# Designing a minibinder for a type 11 methyltransferase

The target is a type 11 methyltransferase from Ectothiorhodospira, possibly one domain of the full protein. Its site is a largely helical surface of aromatic, small and charged residues, bordered by loops.

Target sequence: MPRVDNEAFYRRAMANHGATPQGLHWRSAYTQTARFVALARCLPHDLTGKTLVDAGCGFGDLYTFLCKHRGPPAGYIGLEVCEPMIQTARERTGCQIWLRDVLHDPLPEADFYLCSGAMNNLTRDETGCFIQHCYGAARQAFVFNLLKGQPGPSRFNYYLPEEIRAQGEALGARVEILEDYLDNDFTAAFHKIY

Starting binder, 86 residues: QDPSFKSKSSRLREIFEILMEMLKELLKKFKEKGNTKGIPKVSKLLKKVKEALKLLNKGGDEESLEKVKEEVEELWEEFMEILDKQ

A model of the two together, with the target as the first chain:
């Protein structure tokens, strides 16, 4: 399945957002809040002294959420491929947002790697590679959300928590899974074992 | 009591607490702008989220939690459809 063009997706989202910005924003707020809470529950409660990389950071919403509900981390880098999203994320967060393709580019090292949503449009093989690359660059853990369900013909790829657990265990990780906060979503944390 | 159920209940509580604060802010903005059609809708959703939090604080069972979660989700979608048309 071909990769979705993130720039074209951003352009369409901005066009739709401008047409009904209040409705579009609030339509996603419930699901985004649920995903971010689950992801944050796999991180230390206090992020002081921790460095984060937000792989596929989009508009930087996860950084804003963490600062508000967990306190600011010691460092944050967002990774994105869509130039307009990079520009917006820089404006919103005041943080470094790097033009980086997780699948093909060198990644910075950090205590935690995070990903919410960026893998949903990838092929299954690309998702496997994305996870492996982020886990490898994370000193302590890679924490991410994926769509939960049986694989099918949708443009979004769905996963079963047990197959993701198996991947993490094959990488040598201690795997934590959170689910049941949404019908079609789960969170996985691949913790490094020292 | 299942330790995973206690953890799930704690996560849902945090989710609903954050949503409650967002809805309170939205209600305040609607009152400031005189959005008389939006005020009753946001108020209804806010009331339902508060009821969900009361159930979570009492320590309801898993079936009760799923029912409340579904009711909030349904009301959220109904409200978003109305807001989307404005």

All structures and binding changes here are computed, and none has been measured in the lab. The binder meets the site with helices 1 and 3. Each variant carries substitutions in the binder and is compared with the parent, the best design so far.

## The two contact helices

Problem: What does R11F/W76R do to the starting design?

Solution: The predicted effect is negative. Phe11 trades arginine's backbone hydrogen bond to target Glu179 for packing on target Val37, Ala38 and Tyr181. Arg76 gives up tryptophan's hold on target Trp26 and Tyr30, and the binder shifts. Losing that large ring is a plausible cost.

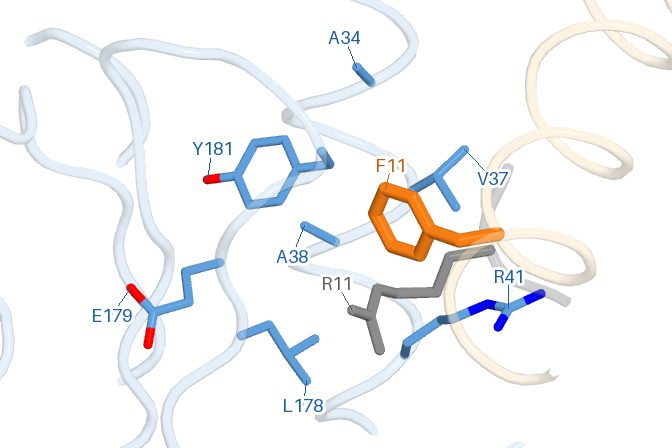
R11F near target Val37, Ala38 and Tyr181, with the old side chain gray, the new one orange and target residues blue. These views use one predicted model apiece and draw its polar contacts as dashes; the discussion ignores those that don't recur across predictions.

Problem: How does L19W/L23T fare?

Solution: It ranks lower. Trp19 keeps leucine's contacts with target Tyr30 and Thr33, and both new residues hydrogen-bond to Tyr30. However, the binder moves, losing Glu73's bond to that tyrosine and Lys69's salt bridge to target Asp183. The larger ring may be hard to accommodate.

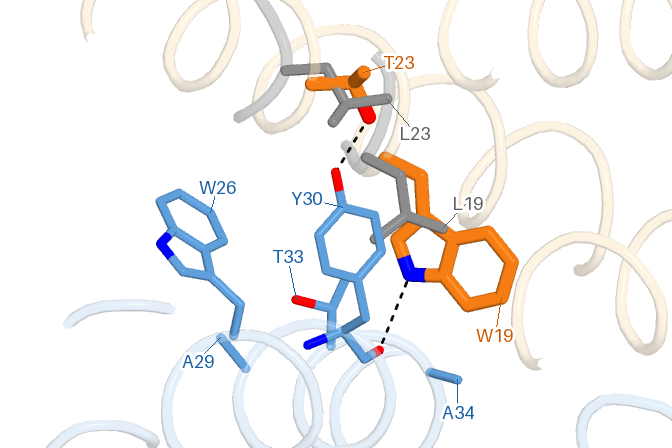
L19W/L23T beside target Trp26, Tyr30 and Thr33.

Problem: What follows from R11F/I15L?

Solution: The predicted effect is positive, and this becomes the parent. Phe11 lies against target Ala34, Val37, Ala38, Arg41 and Tyr181, while position 15 moves from target Val37 toward Thr33, keeping Ala34. Covering this mostly nonpolar patch seems to outweigh the polar bonds lost, though neither substitution is tested alone.

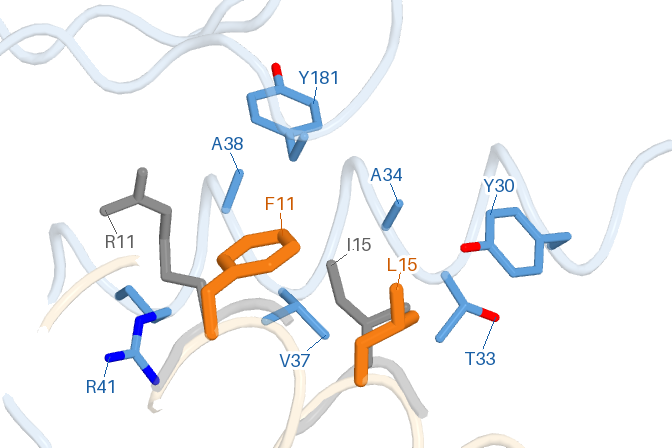
R11F/I15L with target Thr33, Ala34, Val37 and Tyr181.

Problem: Does S7L/S10L change predicted binding?

Solution: Hardly, and the parent stays. Leu7 finds no lasting contact, and Leu10 only grazes target Arg41, to which serine was hydrogen-bonded. That bond appears dispensable.

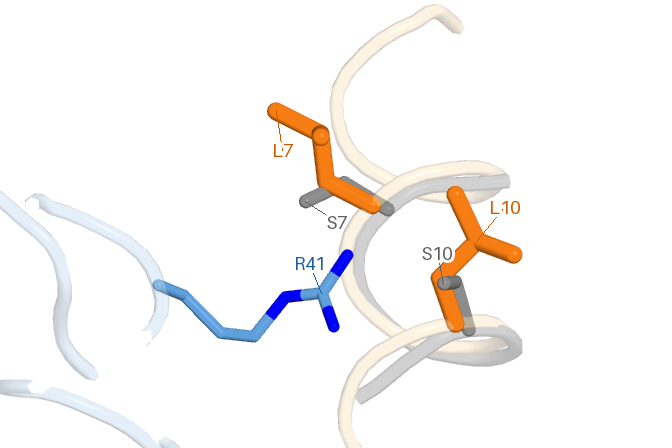
S7L/S10L next to target Arg41.

Problem: Where does M22F/K29Q/W76R rank?

Solution: Below the parent. Phe22 extends from target Trp26 to His25 and Ala29, and Gln29 reaches target Leu24. Arg76 forms a salt bridge with target Asp183 but releases Trp26, and the repositioned binder loses Glu73's contacts with target Tyr30. The new ion pair seems a poor exchange for tryptophan's packing.

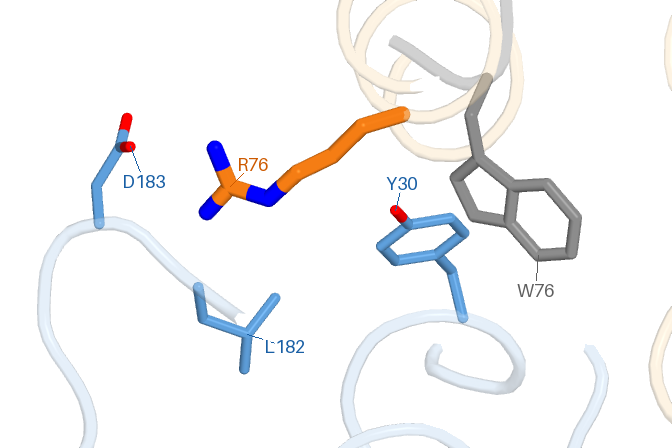
W76R near target Tyr30 and Asp183, with the old binder overlaid on the new pose.

Problem: What is the effect of K29Q/E73K/L83V?

Solution: The combination is predicted to be helpful and is carried forward. Lys73 loses glutamate's hydrogen bond to target Tyr30 but rests on that ring and on target Leu182. Position 29 stays off the target, and Val83 draws back from target Trp26. A positive charge may suit the nearby acidic loop, but the credit cannot be assigned.

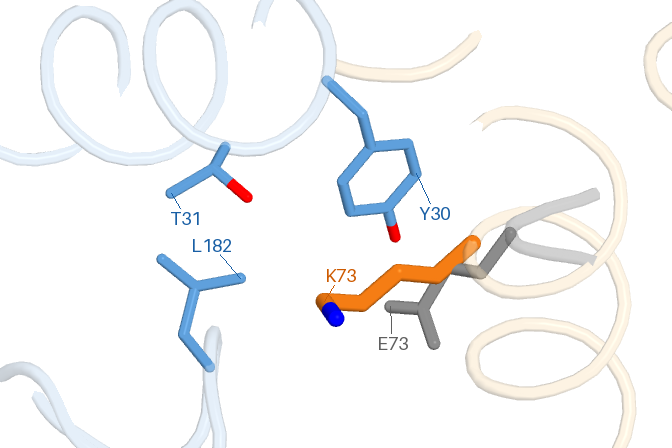
E73K beside target Tyr30, Thr31 and Leu182.

## Around target Trp26, Tyr30 and Thr33

Problem: How does S10N/L26V compare with the parent?

Solution: It ranks lower. Asn10 drops the hydrogen bond to target Arg41, while Val26 still touches target Trp26. Since Leu10 was tolerated, the shorter valine is the likelier cause, perhaps by loosening nearby packing: binder Trp76 loses target Ala29.

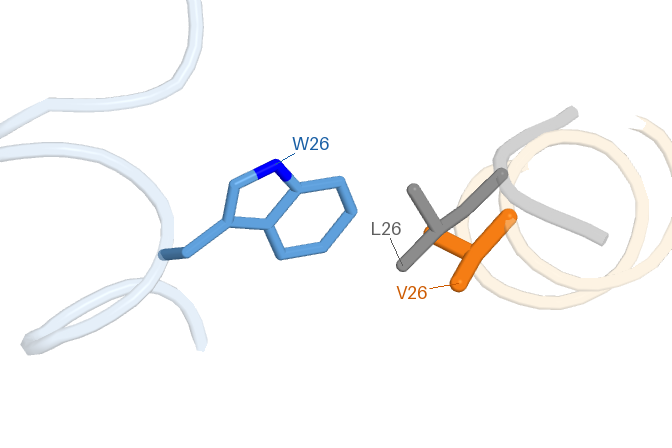
L26V against target Trp26.

Problem: What happens with I18V/S64A/V72Y?

Solution: The predicted effect is strongly negative. Val18 keeps target Thr33 and meets Tyr30, but leaves Phe65 and His69. Tyr72 adds a hydrogen bond to target Tyr30, and position 64 remains out of contact. The binder shifts, pulling Leu15 off target Tyr30 and Thr33, possibly because tyrosine needs more room than valine.

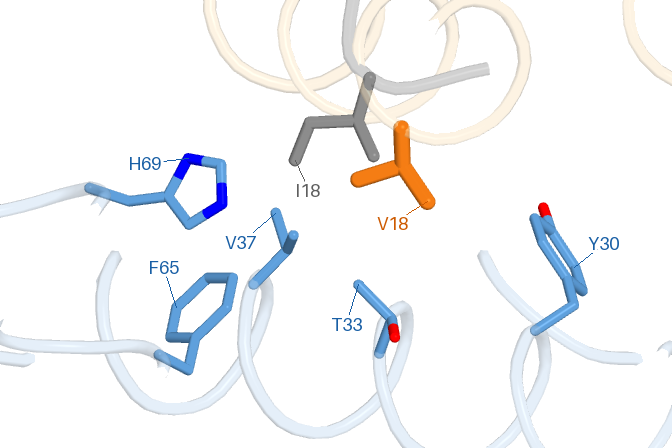
I18V among target Tyr30, Thr33, Phe65 and His69.

Problem: And with I18V/M22F/Q86M?

Solution: This variant ranks lower. Val18 retains isoleucine's partners, Phe22 adds target Ala29, and position 86 still makes no stable contact. Binder Trp76 loses its backbone hydrogen bond to target Trp26, and Leu15 leaves target Tyr30. Either valine or phenylalanine could be disturbing the fit.

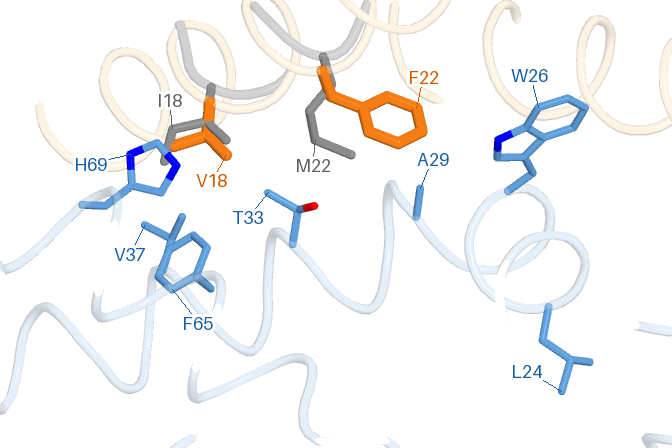
I18V/M22F with target Trp26, Ala29, Thr33 and Phe65.

Problem: What does S10G/W76R do?

Solution: It is predicted to be very harmful. Gly10 cannot make serine's side-chain bond to target Arg41 and may weaken the helix. Arg76 keeps target Tyr30 but loses Trp26 and Ala29, and the pose changes. Every variant containing W76R has ranked lower, suggesting that the tryptophan anchors helix 3.

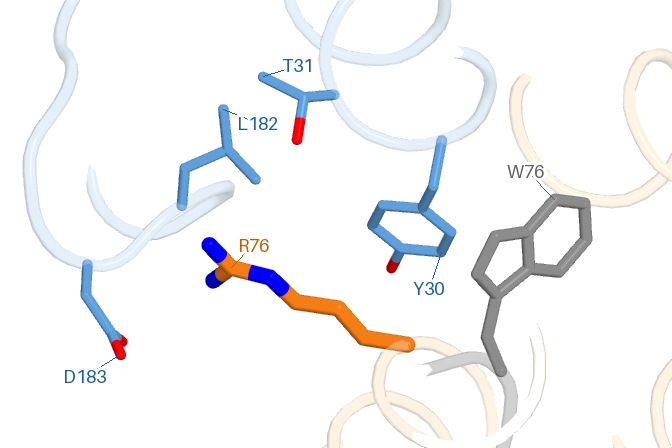
W76R near target Tyr30 and Asp183, with the old binder superimposed on the new pose.

Problem: How does I18H/K69W rank?

Solution: Far lower. His18 stays on target Thr33 and Phe65 and hydrogen-bonds to target His69. Trp69 exchanges lysine's backbone bond to target Asp180 for contacts with target Tyr30 and Tyr181, and the binder shifts. A polar ring in a hydrophobic spot, or added bulk by the loop, could be responsible.

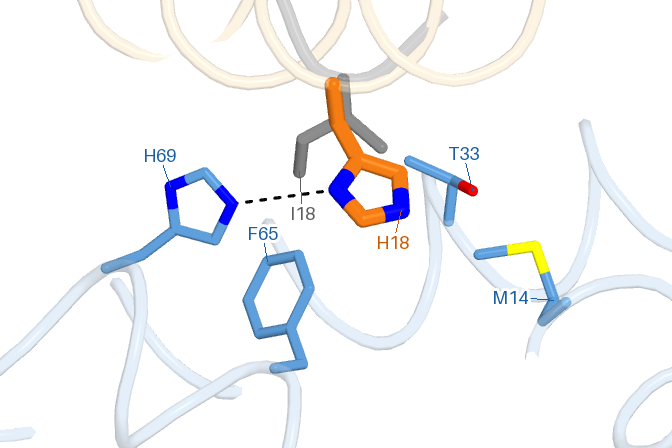
I18H near target Thr33, Phe65 and His69, with the old binder laid over the new pose.

Problem: What is the effect of L15F/E77D?

Solution: It is predicted to be harmless, without displacing the parent. Phe15 covers target Tyr30, Thr33 and Ala34 as leucine does, so there seems to be room for a ring. Asp77 gives up only glancing contacts with target Arg27 and Thr31.

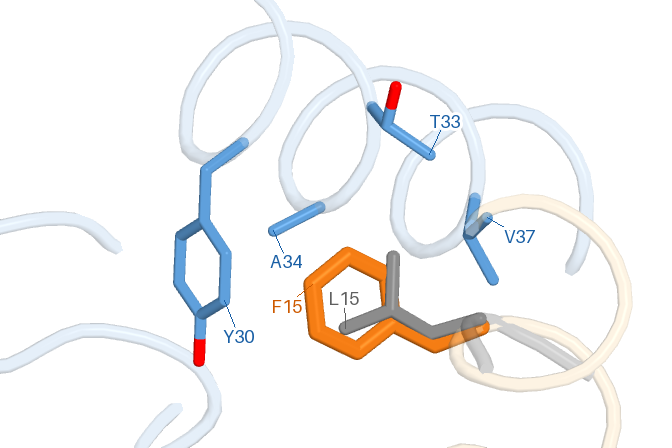
L15F against target Tyr30, Thr33 and Ala34.

## The charged rim and its neighbors

Problem: How does E14D/L26F fare?

Solution: It ranks much lower. Glu14 pairs with target Arg41 and Arg70 and lies on Val37, whereas Asp14 keeps only Arg41. Phe26 adds target Leu24 to its Trp26 contact. Aspartate is probably too short to span the arginines, although the bulkier Phe26 may also contribute.

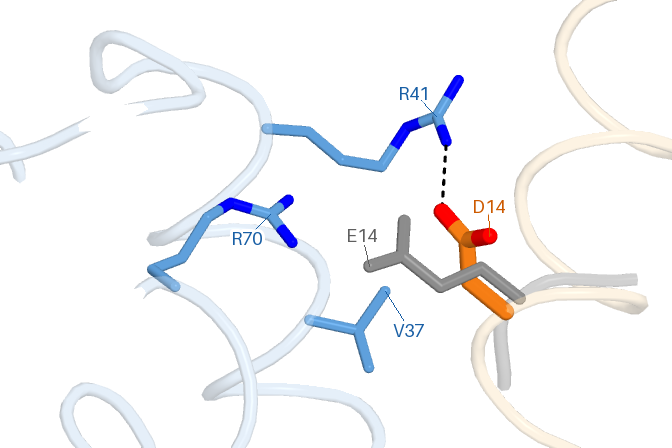
E14D with target Val37, Arg41 and Arg70.

Problem: Does E25Q/K73R make a difference?

Solution: The predicted effect is neutral, so the parent remains. Position 25 is off the interface either way. Arg73 preserves the positive charge and the packing on target Tyr30, and the lost contact with target Leu182 appears to matter little.

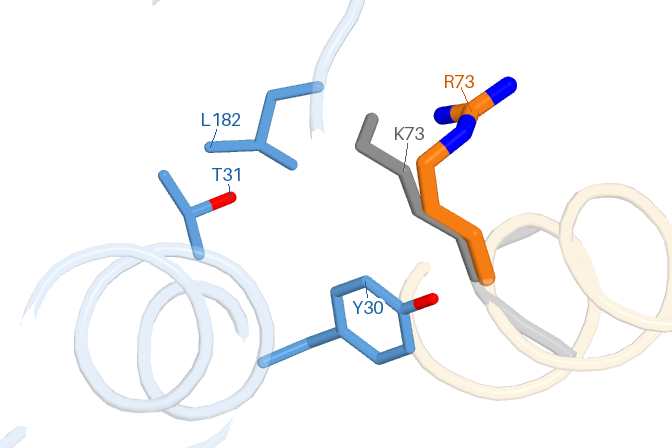
K73R beside target Tyr30 and Leu182.

Problem: What about F16M/E70W?

Solution: The ranking holds level, and neither substitution is kept. Met16, like phenylalanine, just brushes target Tyr30. Trp70 removes a negative charge near target Asp183 but gains no partner, suggesting that any repulsion there is mild.

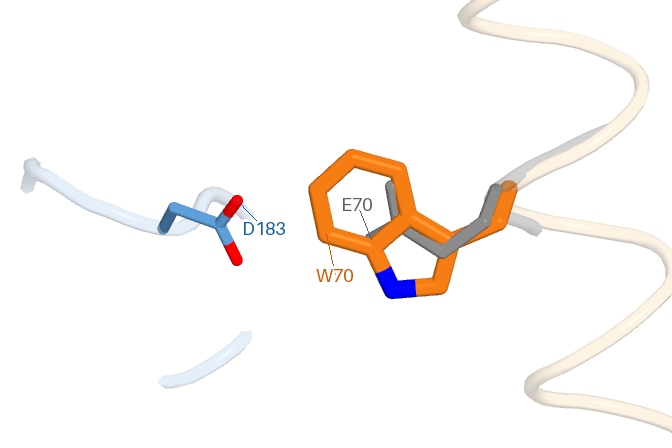
E70W near target Asp183.

Problem: How does S9K/S10A/E81D compare?

Solution: It roughly ties with the parent, which stays. Position 9 remains clear of the target, and Ala10 forgoes the hydrogen bond to target Arg41. Asp81 maintains glutamate's packing and salt bridge with target Arg27, so the shorter acid reaches here.

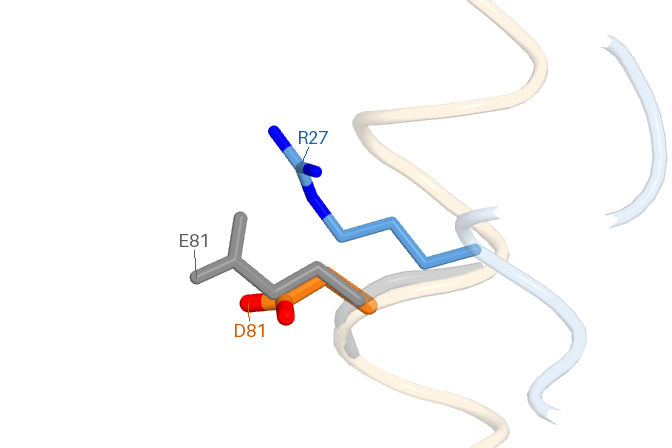
E81D beside target Arg27.

Problem: What results from F11Y/E81A?

Solution: Predicted binding is essentially unchanged, and the parent is retained. Tyr11 occupies much the same patch as phenylalanine and hydrogen-bonds to the backbone of target Ala34. Ala81 loses the salt bridge to target Arg27. Either both changes are minor or they offset each other.

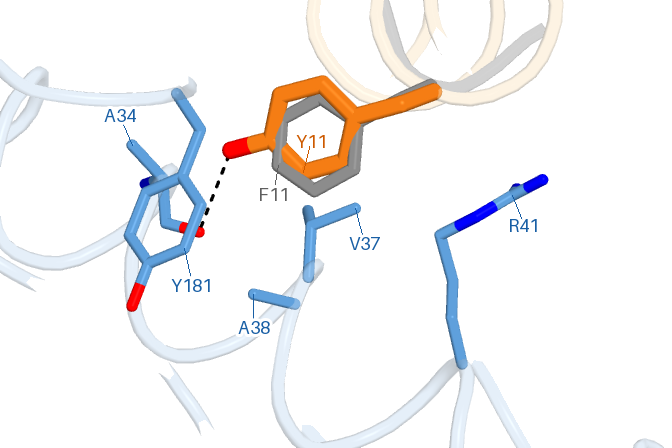
F11Y among target Ala34, Val37, Ala38, Arg41 and Tyr181.

## The whole interface

The best design carries R11F/I15L and K29Q/E73K/L83V. It ranks far above the start, with a confidently predicted interface.

Final sequence: QDPSFKSKSSFLRELFEILMEMLKELLKQFKEKGNTKGIPKVSKLLKKVKEALKLLNKGGDEESLEKVKEEVKELWEEFMEIVDKQ

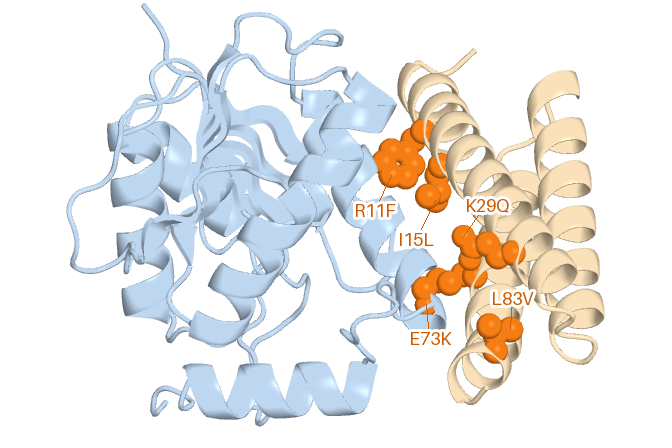
The final complex, with the target pale blue, the binder pale orange and side chains that differ from the start as orange spheres.

On binder helix 1, the predictions favor phenylalanine or tyrosine at 11, over target Val37, Ala38 and Tyr181, and leucine or phenylalanine at 15. They favor glutamate at 14, spanning target Arg41 and Arg70, and the original flexible or branched hydrophobic residues Ile18, Leu19, Met22 and Leu26.

On helix 3, they favor Trp76 against target Trp26 and Tyr30, a compact Val72, lysine or arginine at 73, and Lys69 beside the backbone of target Asp180. Binder positions 7, 9, 16, 25, 70, 77 and 81 appear tolerant, and position 10 accepts leucine or alanine.

Because substitutions came in groups, the cautions are inferences: avoid arginine at 76, a shorter acid at 14, resizing 18 or 26, and large rings at 19, 22, 69 or 72. New contacts tend not to pay off in the predictions when the binder shifts and loses established ones.